# Side-chain changes in a minibinder for a PRC-barrel protein

The target is a PRC-barrel domain-containing protein from Sphingomonadales.

Target sequence: MKTIIIALTALGLAAPAFAQAPAVDRNEAIYSADGTKIGKVDRVLTAGDGAVSAVRVIYRGKFITIPATTLSAGEKGVTTSLSNAELKKL

Starting binder sequence: SNLSPREREMVETYLKLKAGGAESDAEEVLALLRKGKISRRKARRDVAIIERNLREVKRIMRAVVLQRDAHDIIASSVRDAERSIRQIKRILA

This is the structural model for those sequences.
């Protein structure tokens, strides 16, 4: 059952804890992978353990919720791996 | 202000969306103008609409006492929208 344990302990596999969501604060801008500014963070949503689970962003006149698993540090700032097309569907 | 906490939250939400929308719209007009993908006439018309929306946001901000965190986000959006509008106007000059 090593593979299943590894998949269940995907806890260890699915959390290269080293790739934690970057520090992100209210009023910061979020960028798409192509460097386009998406909008400002209105709320930082946390899981029960205090880890950032998502950010609520003001985007094109509405609120969207971007999963923290898509966030990383980029040259311009906190960046989502979601495309512009994907962001528009949220 | 004489707003209840619920009423203040509703105003803050309205202002965040209105100011954030103005910020995004101004950035989009600027980007399209730089790419030559919007006419100068359309850009001027869109800026006028954006400026009207920003005047409304600022009028309400003067009339209502907002929580600091909401005020700061709204004010930041207004400043960024106005910065983009200044850049648009330089191109259109």
């Amino acid at each position: 059952m090593k593979t299943i344990i590894i998949a269940l302990t995907a806890l260890g596999l699915a959390a290269p804890a080293f790739a934690q969501a970057p520090a992100v604060d209210r009023n910061e801008a979020i960028y798409s992978a192509d460097g386009t500014k998406i909008g400002k963070v209105d709320r930082v949503l946390t899981a029960g353990d205090g880890a950032v689970s998502a950010v609520r962003v003001i985007y094109r006149g509405k609120f969207i919720t971007i999963p923290a698993t898509t966030l990383s540090a980029g040259e311009k700032g906190v960046t989502t791996s979601l495309s512009n097309a994907e962001l528009k569907k949220l | 202000s004489n707003l209840s906490p619920r009423e203040r939250e509703m105003v803050e939400t309205y202002l965040k969306l209105k100011a954030g929308g103005a910020e995004s719209d101004a950035e989009e007009v600027l980007a399209l103008l730089r790419k030559g993908k919007i006419s100068r006439r359309k850009a001027r018309r869109d800026v006028a609409i954006i400026e009207r929306n920003l005047r409304e946001v600022k009028r309400i901000m003067r009339a209502v006492v907002l929580q600091r965190d909401a005020h700061d986000i709204i004010a930041s959006s207004v400043r960024d929208a106005e910065r983009s509008i200044r850049q648009i106007k330089r191109i259109l000059a």

All structures and binding outcomes here are computed predictions, not measurements.

## Histidine in place of Ile73

What would you expect histidine in place of the binder's Ile73 to do to binding? It is predicted to weaken it greatly. On helix 3, isoleucine rests against the target's Arg26 and Asn27. Histidine is more polar, but the variant yields no reliable bound structure to explain the loss. The starting design remains the baseline, the best design so far.

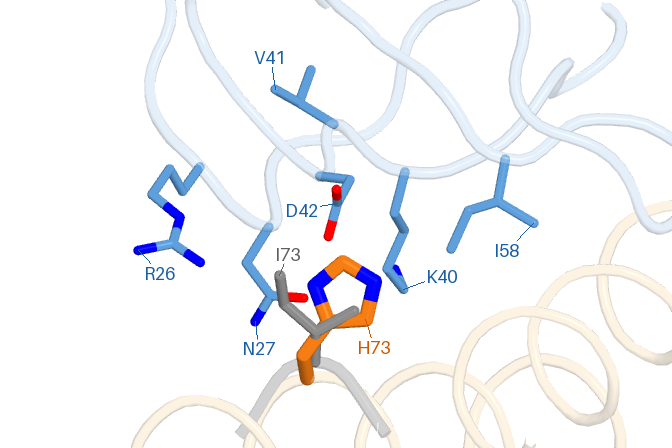
Histidine in place of Ile73, with the old side chain gray, the new one orange, and target residues including Arg26 and Asn27 blue. Throughout, dashed lines are the polar contacts of just the one model drawn; the description keeps to bonds found in a majority of the models.

## Tyrosine in place of Ser76

How should a variant with tyrosine in place of Ser76 rank against the baseline? Far below it, by prediction. This helix 3 serine touches the target's Lys40. Tyrosine meets target Asn27 instead, and binder Ile73 loses target Arg26, suggesting that the ring is too bulky here.

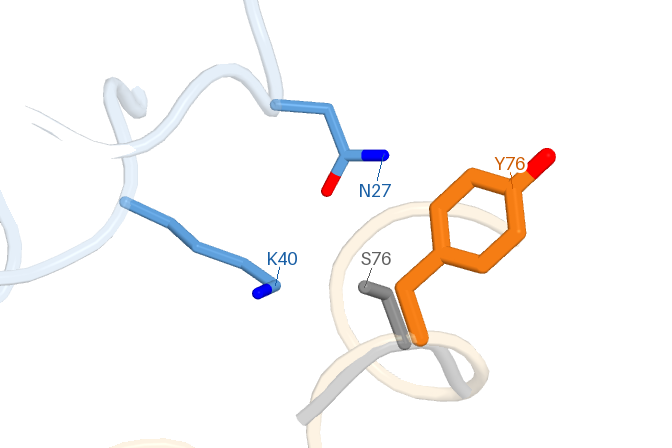
Tyrosine in place of Ser76, with target Asn27 and Lys40.

## Valine in place of Ile74

Is the binder better, worse or the same with valine in place of Ile74? Predicted binding is about the same. Neither side chain at this helix 3 position keeps in contact with the target, which may be why losing a carbon matters little.

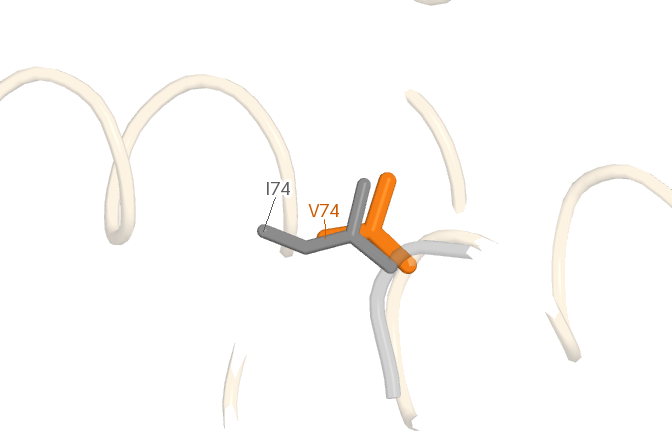
Valine in place of Ile74, with no target residue near enough to draw.

## Tyrosine in place of Ile73

How would binding shift with tyrosine in place of Ile73? In the model, it hardly shifts. The ring leaves target Arg26, keeps Asn27 and reaches Lys40, Val41, Asp42 and Ile58, hydrogen bonding to the Lys40 backbone. Helix 1 gains some contacts and loses others, including binder Glu27's salt bridge to target Lys37. Gains and losses may cancel, and isoleucine stays.

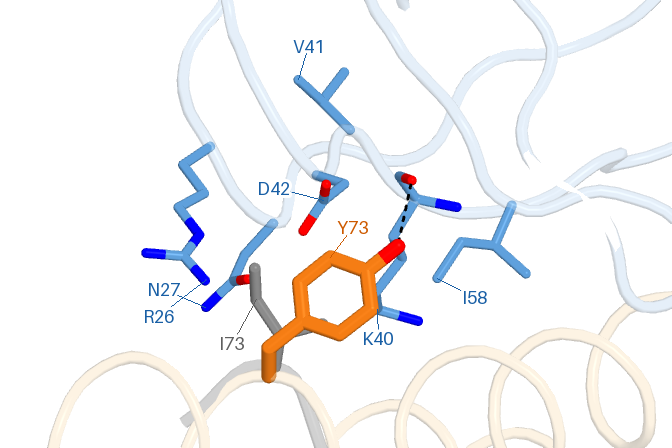
Tyrosine in place of Ile73, with target Asn27, Lys40, Asp42 and Ile58.

## Phenylalanine in place of Ser24, glutamate in place of Gln67

True or false: phenylalanine in place of Ser24, with glutamate in place of Gln67, alters binding very little? False; predicted binding improves. On helix 1, serine only grazes target Arg60, whereas phenylalanine lies against both Tyr59 and Arg60, although binder Glu28 loses its salt bridge to that arginine. Binder position 67, in a loop, has no lasting contact either way. The added nonpolar surface may help, but neither change is tested alone. Both enter the baseline.

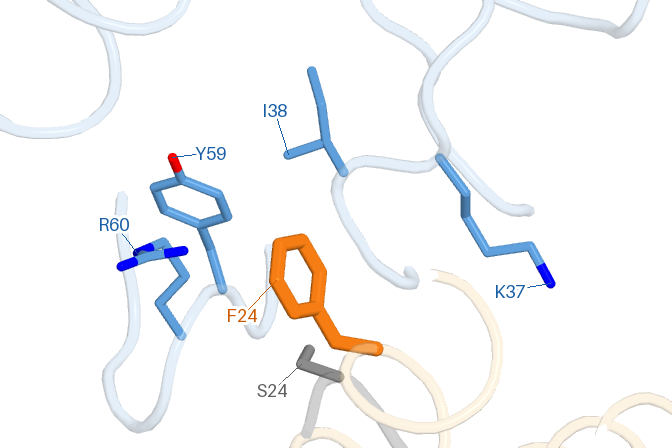
Phenylalanine in place of Ser24, with target Tyr59 and Arg60.

## Glutamate in place of Asp72

What, if anything, should glutamate in place of Asp72 do to binding? Next to nothing is predicted. This helix 3 aspartate brushes target Asn27, while the longer glutamate forms a salt bridge with target Arg26. Binder Glu27 loses its bridge to target Lys37, perhaps offsetting the gain.

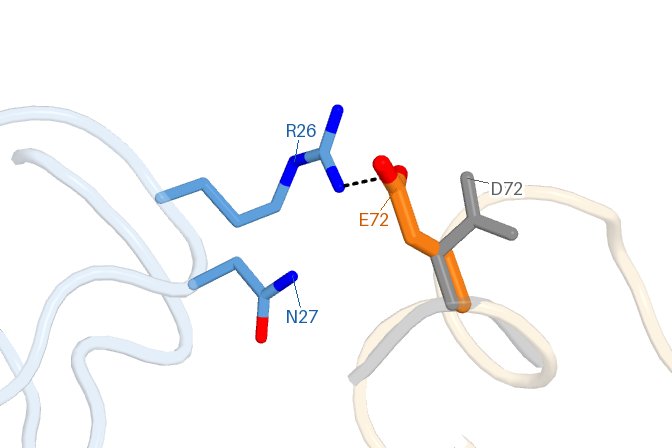
Glutamate in place of Asp72, with target Arg26 and Asn27.

## Glutamate in place of Thr13

Where would you rank a variant with glutamate in place of Thr13? It is predicted to be about level with the baseline. Both side chains lean from helix 1 onto target Phe63, so glutamate's carbon stem may stand in for threonine.

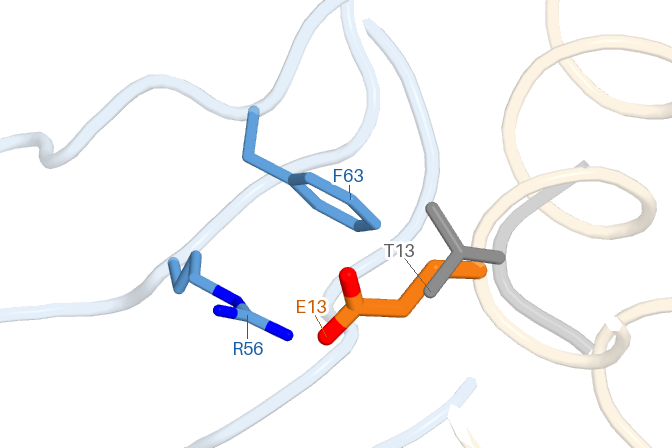
Glutamate in place of Thr13, with target Arg56 and Phe63.

## Aspartate in place of Ser76

Does aspartate in place of Ser76 leave binding better, worse or the same? Worse, as modelled. In this baseline, serine hydrogen bonds to target Asn27 and touches Lys40. Aspartate touches both and forms a salt bridge with Lys40, but loses the hydrogen bond. The bridge may not repay the cost of stripping water from a carboxylate.

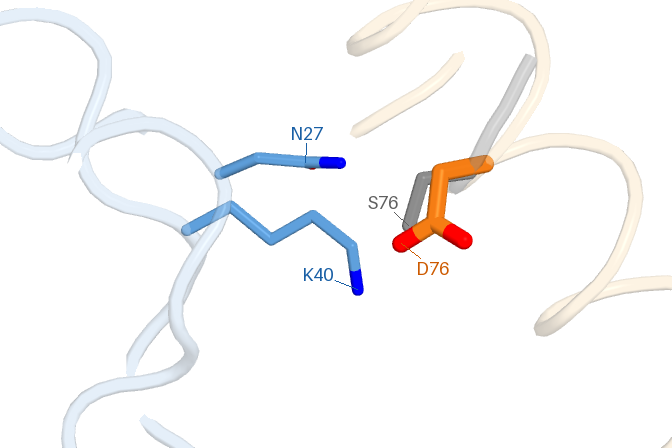
Aspartate in place of Ser76, with target Asn27 and Lys40.

## Lysine in place of Gly21

How would binding respond to lysine in place of Gly21? It is predicted to strengthen. Glycine has no lasting target contact, while lysine reaches from helix 1 to Gly61 in a target loop. Lysine also favors a helix more than glycine does, so both packing and helix stability may contribute. The change is carried forward.

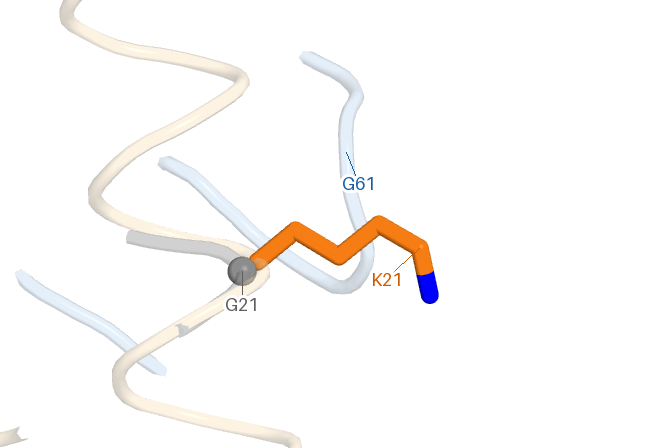
Lysine in place of Gly21, with target Gly61.

## Isoleucine in place of Leu17

True or false: isoleucine in place of Leu17 makes little difference? False; predicted binding deteriorates sharply. This helix 1 leucine fits against target Gly61, Lys62 and Phe63. Isoleucine loses Lys62, although binder Lys16 now touches Phe63. The two isomers are similarly hydrophobic, so shape is the likely cause: isoleucine branches closer to the backbone.

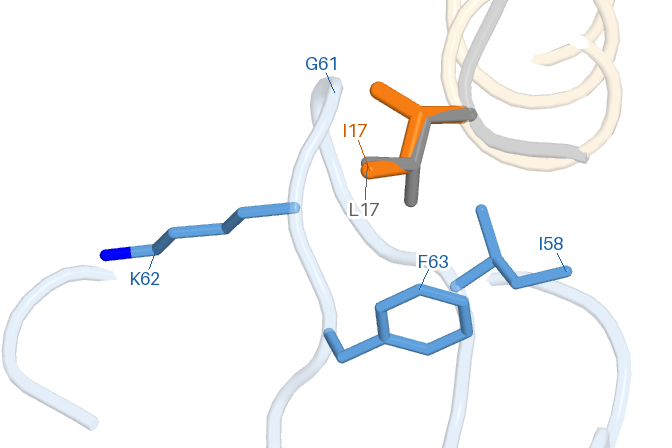
Isoleucine in place of Leu17, with target Gly61, Lys62 and Phe63.

## Valine in place of Phe24

What effect would you expect from valine in place of Phe24? Almost none is predicted. Valine gives up the ring's contacts with target Tyr59 and Arg60 and only skims Lys37, Ile38 and Gly39. The contacts do not explain this tolerance, but the ring appears dispensable. Phenylalanine stays in the baseline.

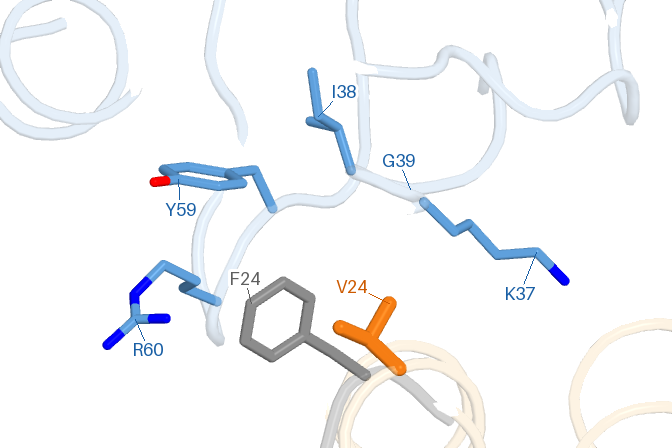
Valine in place of Phe24, with target Lys37, Ile38, Gly39, Tyr59 and Arg60.

## Aspartate in place of Glu23

How should aspartate in place of Glu23 rank against the baseline? Above it in predicted binding. From helix 1, glutamate forms salt bridges with target Lys37 and Lys40; the shorter aspartate keeps only Lys37. Meanwhile, binder Ser76 switches its hydrogen bond from target Asn27 to Lys40. This arrangement may suit the lysines better, and the change joins the baseline.

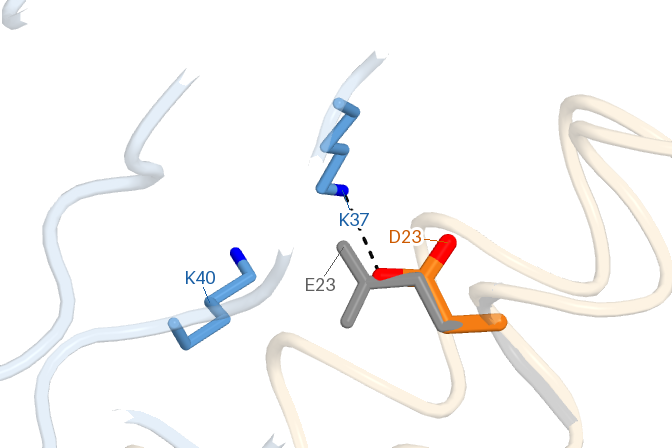
Aspartate in place of Glu23, with target Lys37 and Lys40 and the old binder overlaid on the new pose.

## Alanine in place of Leu17, glutamate in place of Asp25

Is a variant with alanine in place of Leu17 and glutamate in place of Asp25 better, worse or the same? It is predicted to be worse. Alanine retains target Gly61 but falls short of Lys62 and Phe63, and binder Lys16 again meets Phe63. Position 25, on helix 1, has no lasting contact with either acid. Lost leucine packing is a plausible cause, though the changes are not separated.

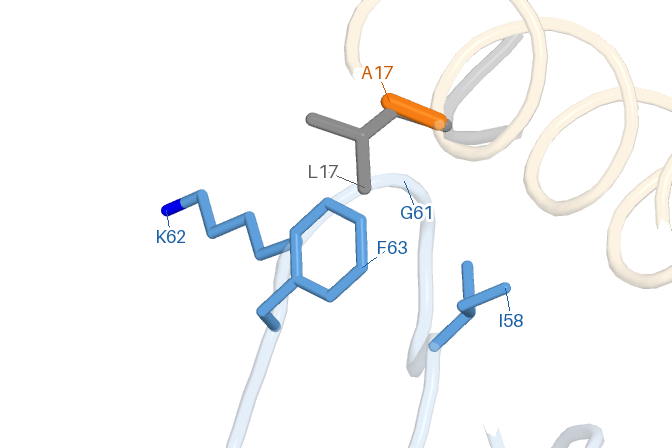
Alanine in place of Leu17, with target Gly61, Lys62 and Phe63.

## Glutamate in place of Asp69, leucine in place of Ile73

How would binding shift if helix 3 took on glutamate in place of Asp69 and leucine in place of Ile73? It is expected to hold about steady. Glutamate preserves the salt bridge to target Arg26. Leucine keeps target Asn27 and trades Arg26 for Lys40, Asp42 and Ile58. Conserving an acid and a hydrophobic residue may be enough.

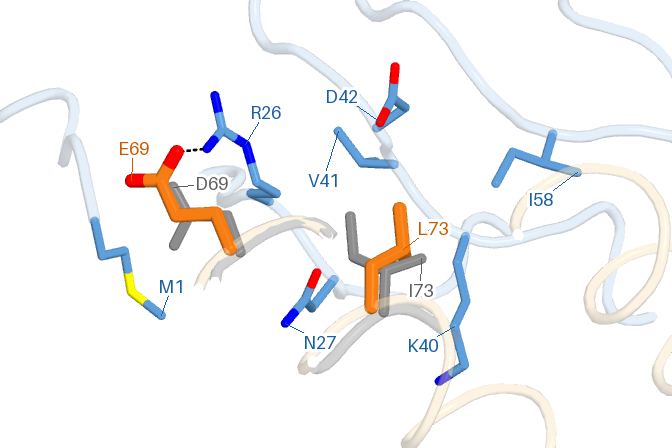
Glutamate in place of Asp69 and leucine in place of Ile73, with target Arg26, Asn27, Lys40 and Ile58.

## Valine in place of Leu17

True or false: valine in place of Leu17 leaves binding much as it is? False; computed binding is far worse. Valine keeps target Gly61 but loses Lys62 and Phe63, and new contacts from binder Lys16, Ile73 and Ser76 do not compensate. Like isoleucine, it branches near the backbone and seems unable to match leucine's fit.

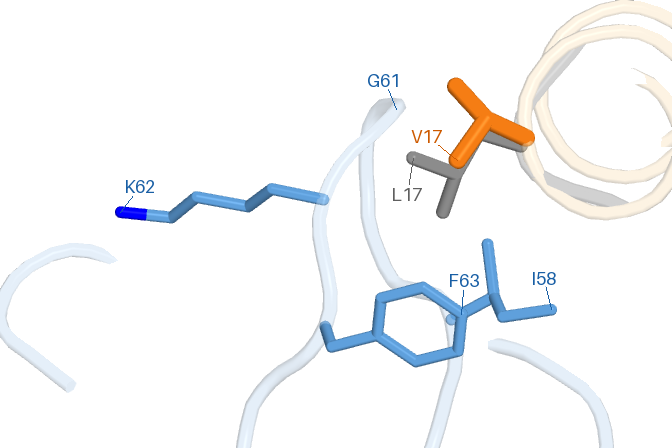
Valine in place of Leu17, with target Gly61, Lys62 and Phe63.

## Phenylalanine in place of Arg68, serine in place of Ile73

What would phenylalanine in place of Arg68 and serine in place of Ile73 do together? They are predicted to weaken binding greatly. Position 68, on helix 3, holds no target contact before or after. Serine hydrogen bonds to target Arg26 and Asn27, and binder Asp72 engages both, but isoleucine's packing disappears and binder Lys16 stops resting against target Asp42 and Ile58. Polar contacts may be poor substitutes here, although either change could be responsible.

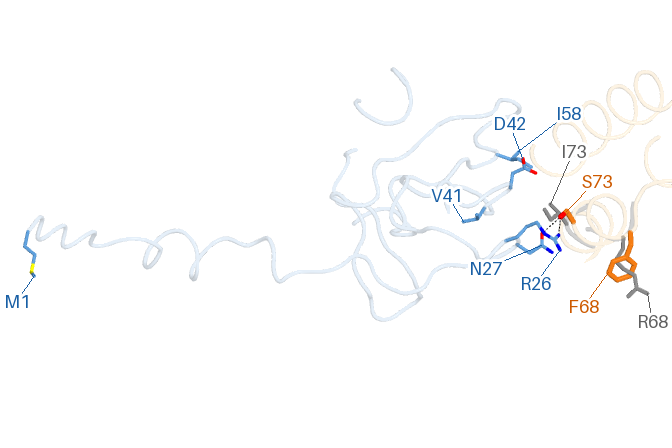
Phenylalanine in place of Arg68 and serine in place of Ile73, with target Arg26, Asn27, Asp42 and Ile58.

## Glutamate in place of Asp72, on the current baseline

Where does glutamate in place of Asp72 rank now that the binder carries Lys21 and Asp23? About level with the baseline, by prediction. This time glutamate forms no bridge to target Arg26, and either acid merely brushes Asn27.

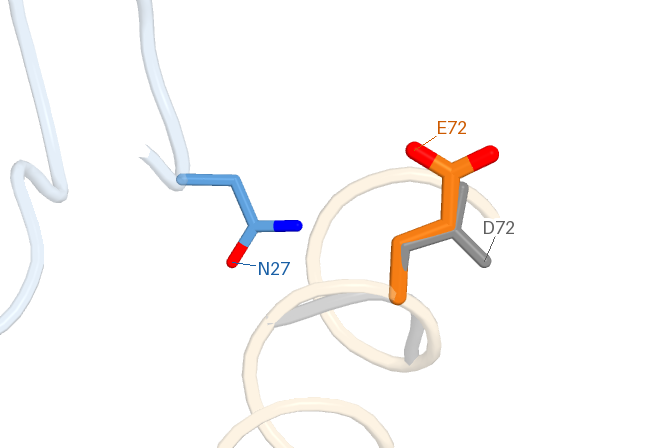
Glutamate in place of Asp72, with target Asn27.

## Aspartate in place of Phe24, isoleucine in place of Arg68

Is binding better, worse or the same with aspartate in place of Phe24 and isoleucine in place of Arg68? The prediction is worse. Aspartate exchanges packing against target Tyr59 and Arg60 for a hydrogen bond to the Arg60 backbone, while binder position 68 still lacks a lasting contact. Since valine is tolerated at 24, charge may matter more than the missing ring, but the second change could also contribute.

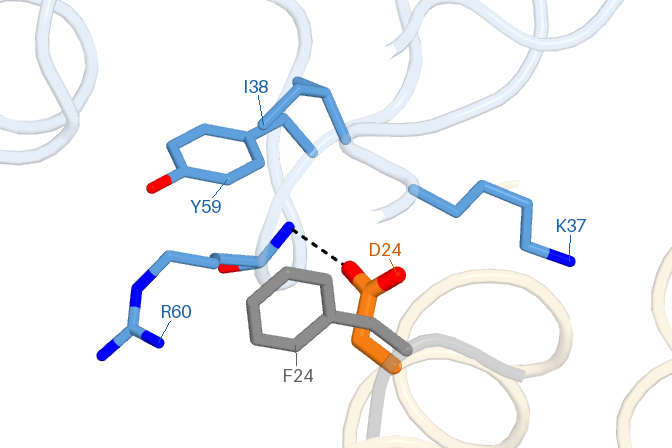
Aspartate in place of Phe24, with target Tyr59 and Arg60.

## Arginine in place of Val65

How would binding move with arginine in place of Val65? It is predicted to stay about where it is. Neither residue in this binder loop steadily touches the target, so the added charge probably faces solvent. Valine is retained.

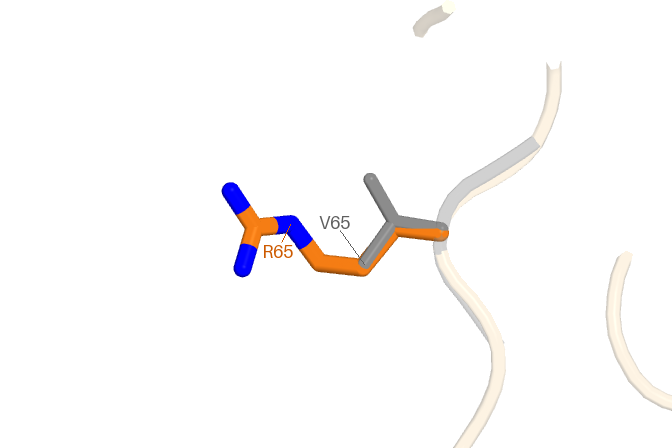
Arginine in place of Val65, with no target residue near enough to draw.

## What this target wants from a binder

The best design carries lysine in place of Gly21, aspartate in place of Glu23, phenylalanine in place of Ser24 and glutamate in place of Gln67. It is predicted to bind far better than the start, with a confidently modelled interface.

Final binder sequence: SNLSPREREMVETYLKLKAGKADFDAEEVLALLRKGKISRRKARRDVAIIERNLREVKRIMRAVVLERDAHDIIASSVRDAERSIRQIKRILA

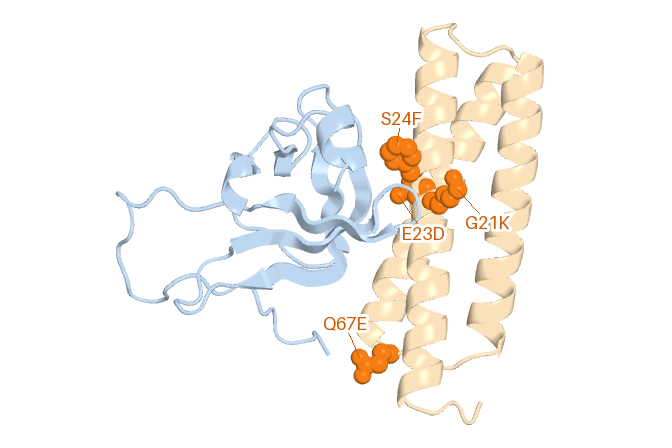
The final complex, with the target pale blue, the binder pale orange and side chains that differ from the start as orange spheres.

On helix 1, the predictions favor leucine at 17 against target Gly61, Lys62 and Phe63, and lysine at 21 beside Gly61. Position 24 appears to suit a hydrophobic residue, either phenylalanine or valine. Binder Lys16 pairs with target Asp42, though it is never varied.

On helix 3, they favor a sizeable, largely nonpolar residue at 73 near target Asn27, and small, neutral serine at 76 beside target Lys40. Binder acids meet the target's positive charges: Asp23, preferred over glutamate, and Glu27 face Lys37, Asp80 faces Lys37 and Lys40, and an acid at 69 faces Arg26.

The predictions argue against isoleucine or valine at binder position 17, histidine at 73, and tyrosine or aspartate at 76. Paired changes also cast doubt on alanine at 17, aspartate at 24 and serine at 73. Extra contacts alone do not ensure better predicted binding, so judge each change by what it displaces as well as what it adds.